# Antibody Fv variants against the sulfur carrier protein ThiS

The target was the sulfur carrier protein ThiS from Gemmatimonadota.

Target sequence: MSGDKAQDPGTGVEERGDGTGDGDGNEVLLRVNGQDRRIPAGTTVAGLLASLELVPGMVVVERNREIVDRSRYVEVELEPGDVLELVHFVGGG

Starting Fv: VH: DVQLQQSGAELVRPGASVKLSCKASGYTSAILIIHWVKQTPVHGLEWIGAILVALDENAYSQKFKGKATKTADKSSSTAYMELRSLTSEDSAVYYCTIPLLGTNYLAYWGQGTLVTVSS VL: DIVMTQSPKSMSMSVGERVTLSCKASENIGNKLSWYQQKPEQSPKLLIYGASNRYTGVPDRFTGSGSATDFTLTLSSVQAEDLADYYCGQGSNSLHTFGAGTKLELK

The predicted pose of the binder on its target:
Amino acid sequence: MSGDKAQDPGTGVEERGDGTGDGDGNEVLLRVNGQDRRIPAGTTVAGLLASLELVPGMVVVERNREIVDRSRYVEVELEPGDVLELVHFVGGG
Amino acid sequence: DVQLQQSGAELVRPGASVKLSCKASGYTSAILIIHWVKQTPVHGLEWIGAILVALDENAYSQKFKGKATKTADKSSSTAYMELRSLTSEDSAVYYCTIPLLGTNYLAYWGQGTLVTVSS
Amino acid sequence: DIVMTQSPKSMSMSVGERVTLSCKASENIGNKLSWYQQKPEQSPKLLIYGASNRYTGVPDRFTGSGSATDFTLTLSSVQAEDLADYYCGQGSNSLHTFGAGTKLELK
């Protein structure tokens, strides 16, 4: 049932037929390291990193000008219009 | 305009410690990673380590573990590096530097801090 | 540890000459190489990143090239203000290493 979330007529394909960043549709539009990228709705930060073949422990994520704590990668869902910077950084050694 | 302002020159005795500072200004990303580099005529440029200021996360060159300790103050965008148990081998110019966002290319450099260890 | 080997150690040039500097990495680093310029009493300055991209404000007479292990910095026509030490560096695996430098002097 959660996967069957209806698209209201006022927010549906009419405004997002070309993959707009506003939606309960199949995909959301992000900006990642200055590049537009589409991902499935409901994708978490961890899911984005996996789709890019990036190791979470080796990457720092800034979302909308704020750092996402590494422990929250699995829980933070990406939203239409999110702006992300992904930077390799490995602490320790 | 990203700028790095480092603390002034230090003249110290063997066995002492010194704490150097590096203040970043004009940097707009929350991902502020400050690197430290040592320069001597004998060894050239040597990377000491880096600190992610917002999360207080450190990376160290193996050579400098135990010699250098890095800390940061997020509210002032300032990184610190303490060098302990100083010897003449620690006499150098120490730079802080920030890479281009998303890279390891060291784009912004402080003016350097001369540390002289003499008896 | 990735060893960066620069050659020559130094060279003397006249203004207007073409200069080629070499940097070799002990293992494949792809294109993840930087070139730095350091004038006396100054900090290093980034010239080239990603092997071939000029950093902001770098004149187009500076050209970086190469990949994998063999890299070159070329000055098409040396100017007096280009007299400096030149270093290559890399930061693969969050471990930075630098070459020993090439000193470019006026003849």

Every structure and effect reported here came from computational prediction rather than measurement.

## 1. H:Gly102Ser

H:Gly102, in CDR-H3, only grazed the target's Leu86 and Val87. (H: and L: mark the antibody's heavy and light chains, each numbered sequentially; unprefixed residues are the target's.) With serine here, predicted affinity increased greatly, and this variant became the baseline.

The serine formed a hydrogen bond to Glu85, on a target strand. A hydroxyl is a good donor to a carboxylate, so the gain probably came from giving that acid a partner glycine could not supply.

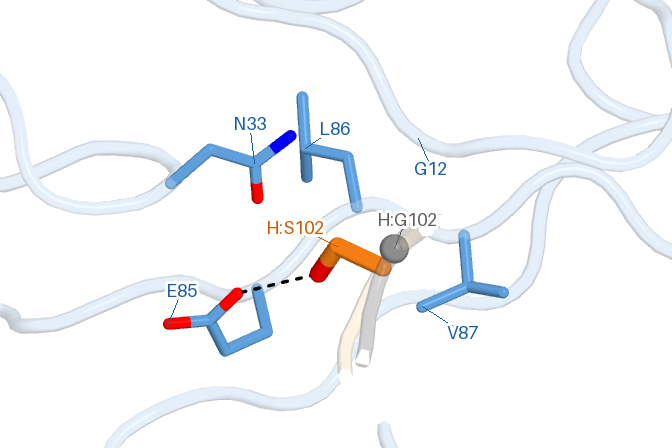
H:Gly102Ser near Asn33, Glu85, Leu86 and Val87, with the old binder laid onto the new pose, the old residue gray, the new one orange and the target blue. Dashes in these pictures mark polar contacts in a single prediction; the discussion ignores those that don't recur across predictions.

## 2. H:Ser29Gln + H:Asn58Trp + L:Gly91Arg + L:Ser94Leu

H:Ser29 in CDR-H1 hydrogen-bonded to Glu62, and H:Asn58 in CDR-H2 paired backbone to backbone with Gly92. In CDR-L3, L:Gly91 had no steady contact and L:Ser94 brushed His88, Phe89 and Val90. The variant was predicted to bind worse and was set aside.

The glutamine bonded to Glu62 and Arg65, and the tryptophan kept the backbone pairing while lying against Gly92; the light-chain substitutions added little. However, the pose shifted, costing the H:Ser102 bond to Glu85 and the H:Ala59 contact with Phe89. Those losses may have outweighed the gains, though no single substitution could be blamed.

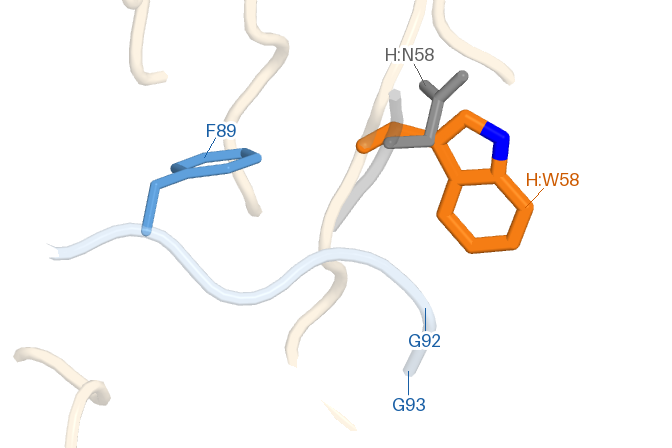
H:Asn58Trp with Phe89, Gly92 and Gly93.

## 3. H:Glu57Lys + L:Lys32Arg + L:Ser92Asp + L:Asn93Gly

H:Glu57 in CDR-H2 formed a salt bridge with Arg70, while L:Lys32 in CDR-L1 and L:Ser92 and L:Asn93 in CDR-L3 had no consistent target contact. Predicted affinity increased, and all four substitutions entered the baseline.

The salt bridge was gone, with H:Lys57 only skimming Phe89 and Gly91, and L:Arg32 stayed out of contact. L:Asp92 now hydrogen-bonded through its backbone to His88, and L:Gly93 lay lightly against residues 88 to 90. H:Asn104 also gained a bond to the His88 backbone, and H:Ser102 settled against Asn33. A closer fit around His88 was a plausible explanation, but the credit belonged to the set.

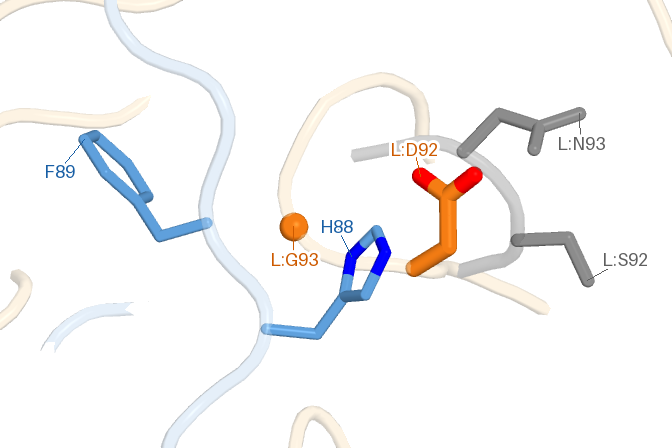
L:Asn93Gly and L:Ser92Asp near His88 and Phe89, with the old binder laid onto the new pose.

## 4. L:Gly93Leu

L:Gly93 made only glancing contact with His88, Phe89 and Val90. Leucine in its place was predicted to bind worse, so the glycine stayed.

The leucine reached Met58 and His88, but L:Asp92 and H:Asn104 both lost their bonds to His88, and H:Ala59 left Phe89. Glycine's small size or backbone freedom probably allowed a close approach worth more than the added hydrophobic contact.

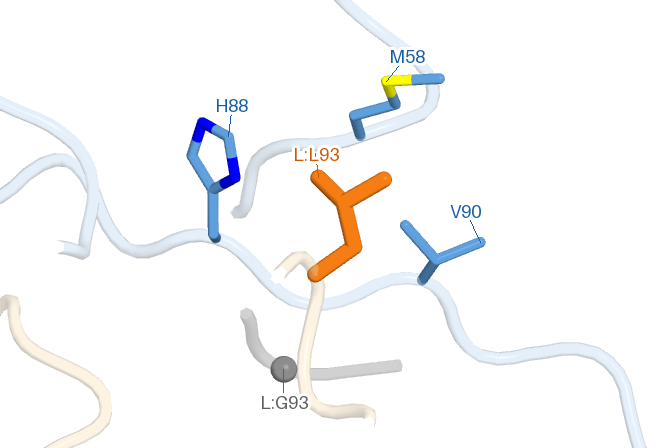
L:Gly93Leu with Met58, His88 and Val90, the old binder laid onto the new pose.

## 5. H:Ile31Tyr

H:Ile31 in CDR-H1 nestled against Val60, Val61, Glu62, Ile67, Glu85 and Val87, mostly strand residues. Tyrosine sharply decreased predicted affinity and was not kept.

No reliable pose emerged, so there were no new contacts to inspect. The branched aliphatic side chain probably matched this largely hydrophobic patch in a way that a long, flat ring could not.

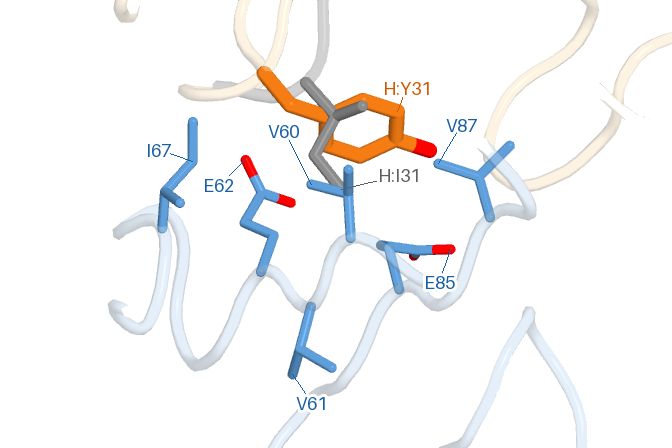
H:Ile31Tyr among Val60, Val61, Glu62, Ile67, Glu85 and Val87.

## 6. H:Leu52His

H:Leu52 in CDR-H2 rested on Val60 and Phe89. The histidine variant was predicted to bind far worse, leaving the baseline unchanged.

Histidine touched both residues and Ile67 too, but the pose moved, with H:Thr28 gaining a backbone bond to Arg65 and H:Ser102 losing a hydrogen bond it had made to Asn33. Burying a polar ring against nonpolar side chains was likely costly, however much it touched.

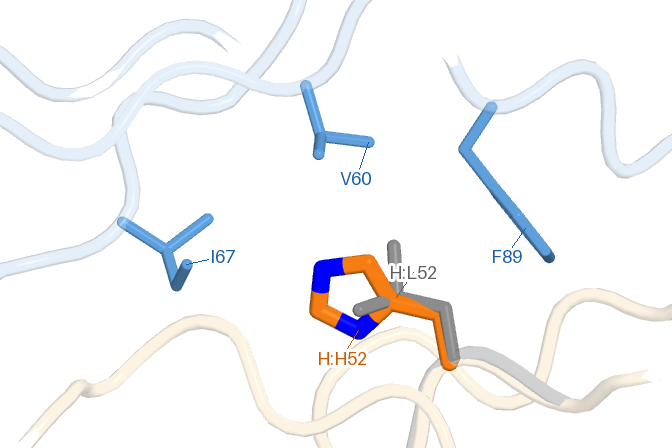
H:Leu52His with Val60, Ile67 and Phe89, the old binder laid onto the new pose.

## 7. H:Ala30Tyr

H:Ala30 in CDR-H1 sat against Glu62 and Ile67 and hydrogen-bonded to Glu62 through its backbone. Predicted affinity decreased steeply with tyrosine, and alanine was retained.

The ring lay on Arg65 and Ile67, but the backbone bond disappeared, as did the bonds from H:Ser102 to Asn33 and H:Asn104 to His88. The bulk seemed to hold CDR-H1 off Glu62, with effects reaching CDR-H3.

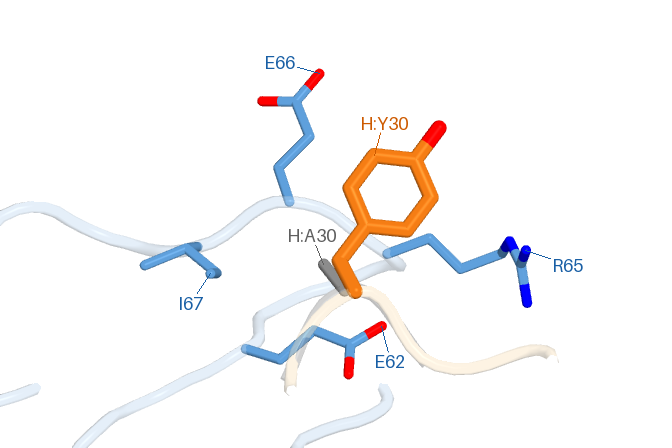
H:Ala30Tyr with Glu62, Arg65, Glu66 and Ile67.

## 8. H:Ile31Trp

This variant replaced the isoleucine lying on the patch around Val60, Ile67 and Val87 with tryptophan. It was predicted to bind much worse and was dropped.

As with tyrosine, the model could not place the antibody with confidence. Tryptophan is strongly hydrophobic, so the position appeared to demand a particular shape as well as a nonpolar surface.

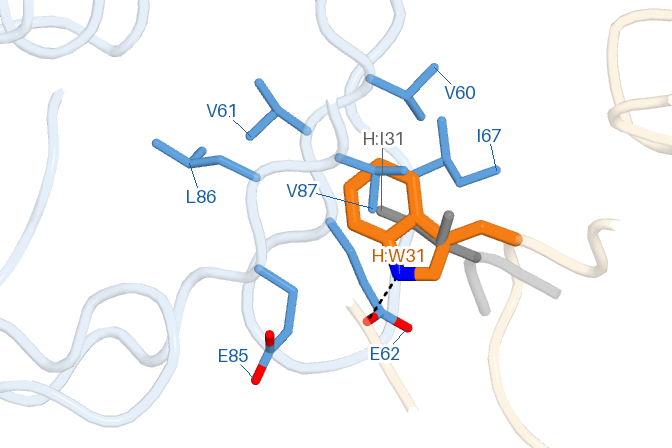
H:Ile31Trp with Val60, Glu62, Ile67, Glu85 and Val87.

## 9. H:Ser102Trp

In the baseline, H:Ser102 hydrogen-bonded to Glu85 and Asn33 and also leaned on Asn33. Tryptophan decreased predicted affinity, so serine remained.

The new residue still bonded to Glu85 and spread over Asn33, Gly34 and Glu85, but the Asn33 hydrogen bond was lost and H:Ala30 slipped off Ile67. A compact donor probably served this polar spot with less disturbance to the rest of the interface.

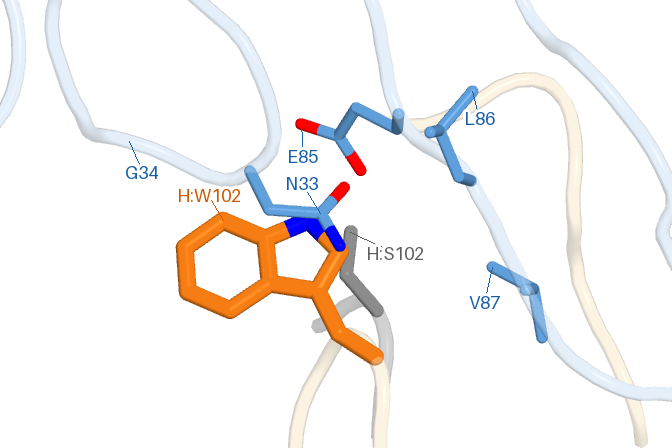
H:Ser102Trp with Asn33, Gly34, Glu85, Leu86 and Val87.

## 10. H:Ile31Val + H:Ala50Ser + H:Leu52Phe + H:Asn58Ala

H:Ile31 and H:Leu52 covered the hydrophobic surface around Val60, H:Ala50 in CDR-H2 just reached Phe89, and H:Asn58 paired with the Gly92 backbone. A large decrease in predicted affinity followed, and none of the substitutions was carried forward.

The variant had no dependable pose. Shrinking one hydrophobic side chain while enlarging its neighbour on Val60 may have spoiled the fit, but the four effects could not be separated.

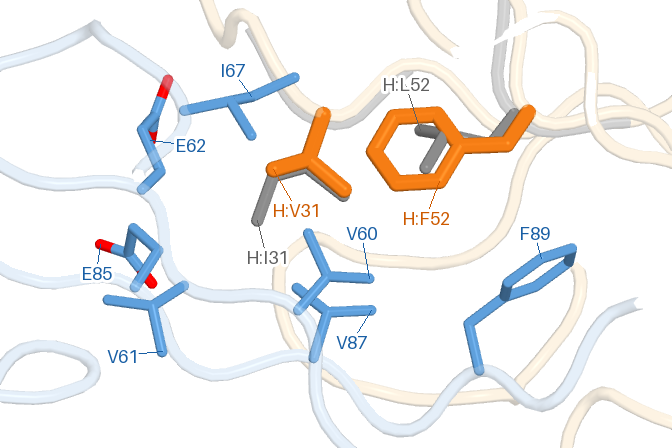
H:Ile31Val and H:Leu52Phe with Val60, Glu62, Ile67, Val87 and Phe89.

## 11. H:Ser29Ala

H:Ser29 contributed a hydrogen bond to Glu62. With alanine there, the antibody was predicted to bind far worse, and the baseline stood.

No convincing pose was found. Since only a hydroxyl had been removed, its bond to the Glu62 carboxylate was probably a key anchor for CDR-H1.

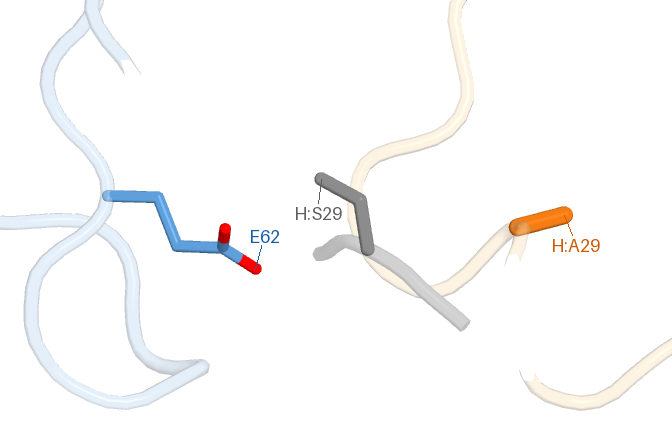
H:Ser29Ala beside Glu62, with the variant laid onto the earlier design's pose.

## 12. L:Asp92Arg

L:Asp92 reached His88 through a backbone hydrogen bond. Reversing its charge decreased predicted affinity, and the aspartate was kept.

Arginine found no stable partner, while H:Asn104 lost His88 and H:Ala59 lost Phe89, much as with L:Gly93Leu. Because the original bond used the backbone, the side chain may have mattered indirectly, through loop shape or local charge.

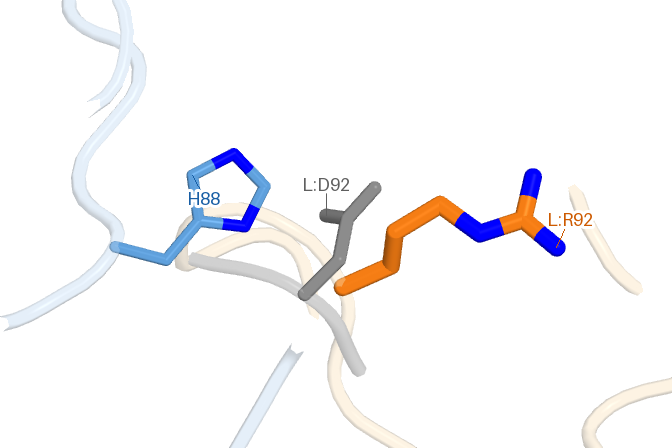
L:Asp92Arg beside His88.

## 13. H:Leu55Pro + H:Asn58Thr + H:Leu101Val + L:Ser94Gly

H:Leu55 in CDR-H2 lay on Ile67, H:Asn58 paired with Gly92, H:Leu101 in CDR-H3 rested on Glu85, and L:Ser94 touched Val90. This combination was predicted to bind much worse and went no further.

The heavy-chain replacements all kept their partners, whereas L:Gly94 gave up Val90. The pose shifted toward new contacts of H:Lys57 with Gly92 and L:Leu95 with Val90, but H:Ala30 left Ile67, H:Leu52 left Phe89, and H:Ser102 lost its Asn33 bond. Weaker central packing was the likely cost, though its source among the four was unclear.

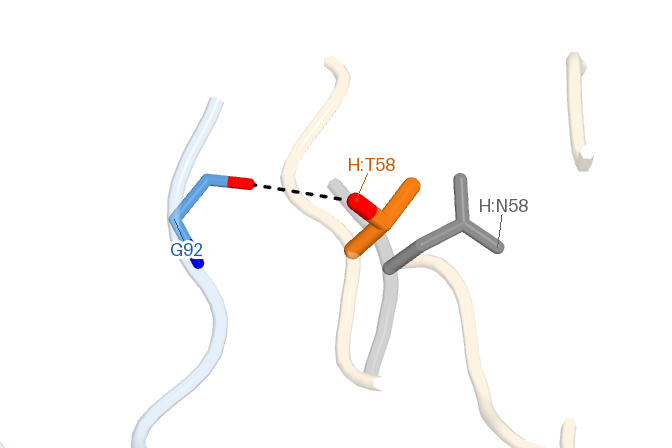
H:Asn58Thr beside Gly92.

## 14. H:Ala30Val + H:Ile31Met + H:Leu52Phe + H:Ser102Leu

H:Ala30, H:Ile31 and H:Leu52 together covered Val60, Glu62, Ile67, Val87 and Phe89, while H:Ser102 bonded to Asn33 and Glu85. Predicted affinity decreased drastically, and the variant was discarded.

The prediction did not settle on a trustworthy pose. Reshaping the nonpolar core and removing the donor to Glu85 could each have contributed.

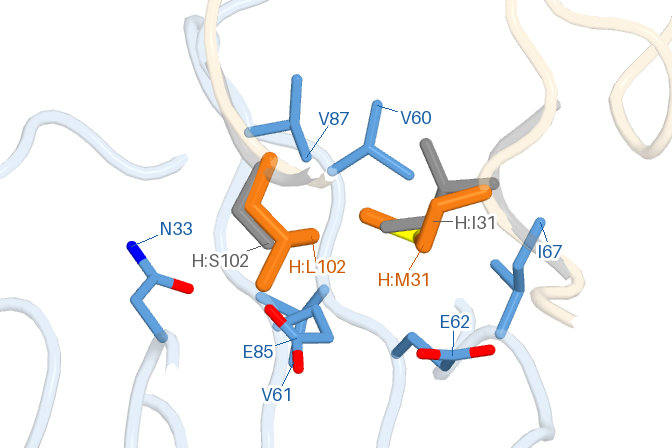
H:Ile31Met and H:Ser102Leu near Asn33, Val60, Glu62, Ile67, Glu85 and Val87, with the variant laid onto the earlier design's pose.

## 15. H:Ala30Ser

Here a hydroxyl was added to the alanine that packed against Glu62 and Ile67 and bonded to Glu62 through its backbone. The variant was predicted to bind worse, so alanine stayed.

Serine preserved the backbone bond and added hydrogen bonds to Glu62 and the Arg65 backbone, but lost the packing on Glu62 and Ile67. The new bonds perhaps failed to repay the cost of stripping water from the hydroxyl. Together with the tyrosine result, this suggested a site for something small and nonpolar.

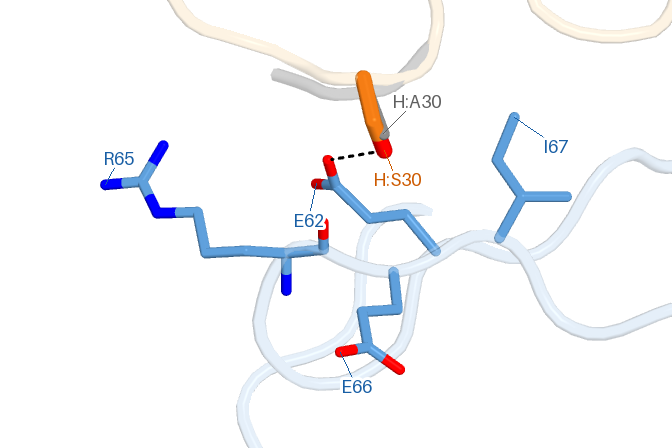
H:Ala30Ser with Glu62, Arg65, Glu66 and Ile67.

## 16. H:Asn58Leu

H:Asn58 met the target only through its backbone pairing with Gly92. Leucine increased predicted affinity, and the variant became the baseline.

The pairing persisted, and the leucine side chain made no contact of its own. Nearby, framework residue H:Tyr60 gained a backbone bond with Gly92 and H:Lys57 settled onto Phe89 and Gly91, although H:Ser102 lost its Asn33 bond. The benefit was probably indirect, with this stretch lying better along the target's C-terminal tail, but the contacts did not reveal why leucine helped.

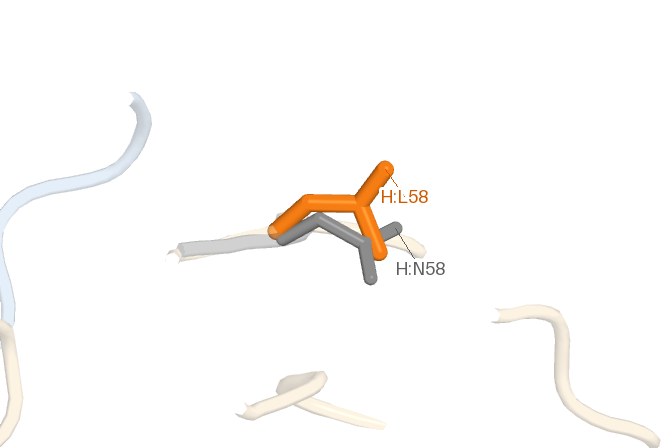
H:Asn58Leu, with no target residue close enough to be drawn.

## The best design and what ThiS wants

The best design combined H:Gly102Ser + H:Glu57Lys + H:Asn58Leu + L:Lys32Arg + L:Ser92Asp + L:Asn93Gly. It had a confidently modelled interface and was predicted to bind far better than the starting Fv.

Best design: VH: DVQLQQSGAELVRPGASVKLSCKASGYTSAILIIHWVKQTPVHGLEWIGAILVALDKLAYSQKFKGKATKTADKSSSTAYMELRSLTSEDSAVYYCTIPLLSTNYLAYWGQGTLVTVSS VL: DIVMTQSPKSMSMSVGERVTLSCKASENIGNRLSWYQQKPEQSPKLLIYGASNRYTGVPDRFTGSGSATDFTLTLSSVQAEDLADYYCGQGDGSLHTFGAGTKLELK

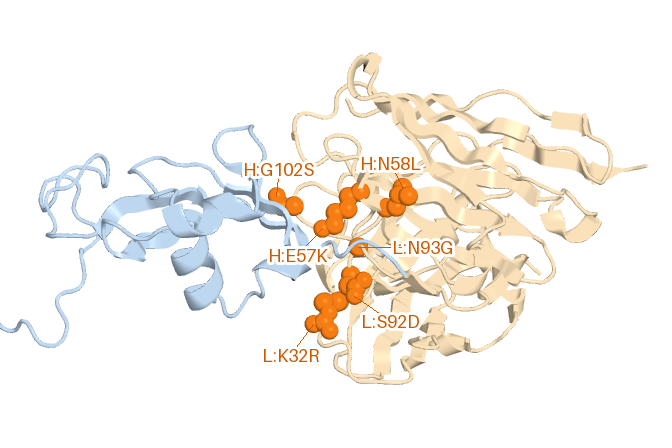
The final complex, with the target pale blue, the binder pale orange and the side chains that differ from the start as orange spheres.

The predictions favored closely fitted aliphatic side chains over Val60, Ile67, Val87 and Phe89: alanine at H:30, isoleucine at H:31 and leucine at H:52. The flanking acids were best served by small hydroxyl donors, H:Ser29 for Glu62 and H:Ser102 for Glu85.

From His88 into the tail, the favored hydrogen bonds relied largely on backbone groups. L:Asp92, with glycine beside it at L:93, and H:Asn104 held His88, while H:Leu58 and H:Tyr60 paired with Gly92. The Arg70 salt bridge appeared dispensable, since the best design placed a lysine near that arginine.

The predictions argued against aromatic bulk at H:30, H:31 and H:102, polar replacements at H:30 and H:52, loss of the H:29 hydroxyl, and arginine at L:92 or leucine at L:93. Extra local contacts were generally a poor trade when they displaced the existing packing or the bonds to Glu62, Glu85 and His88.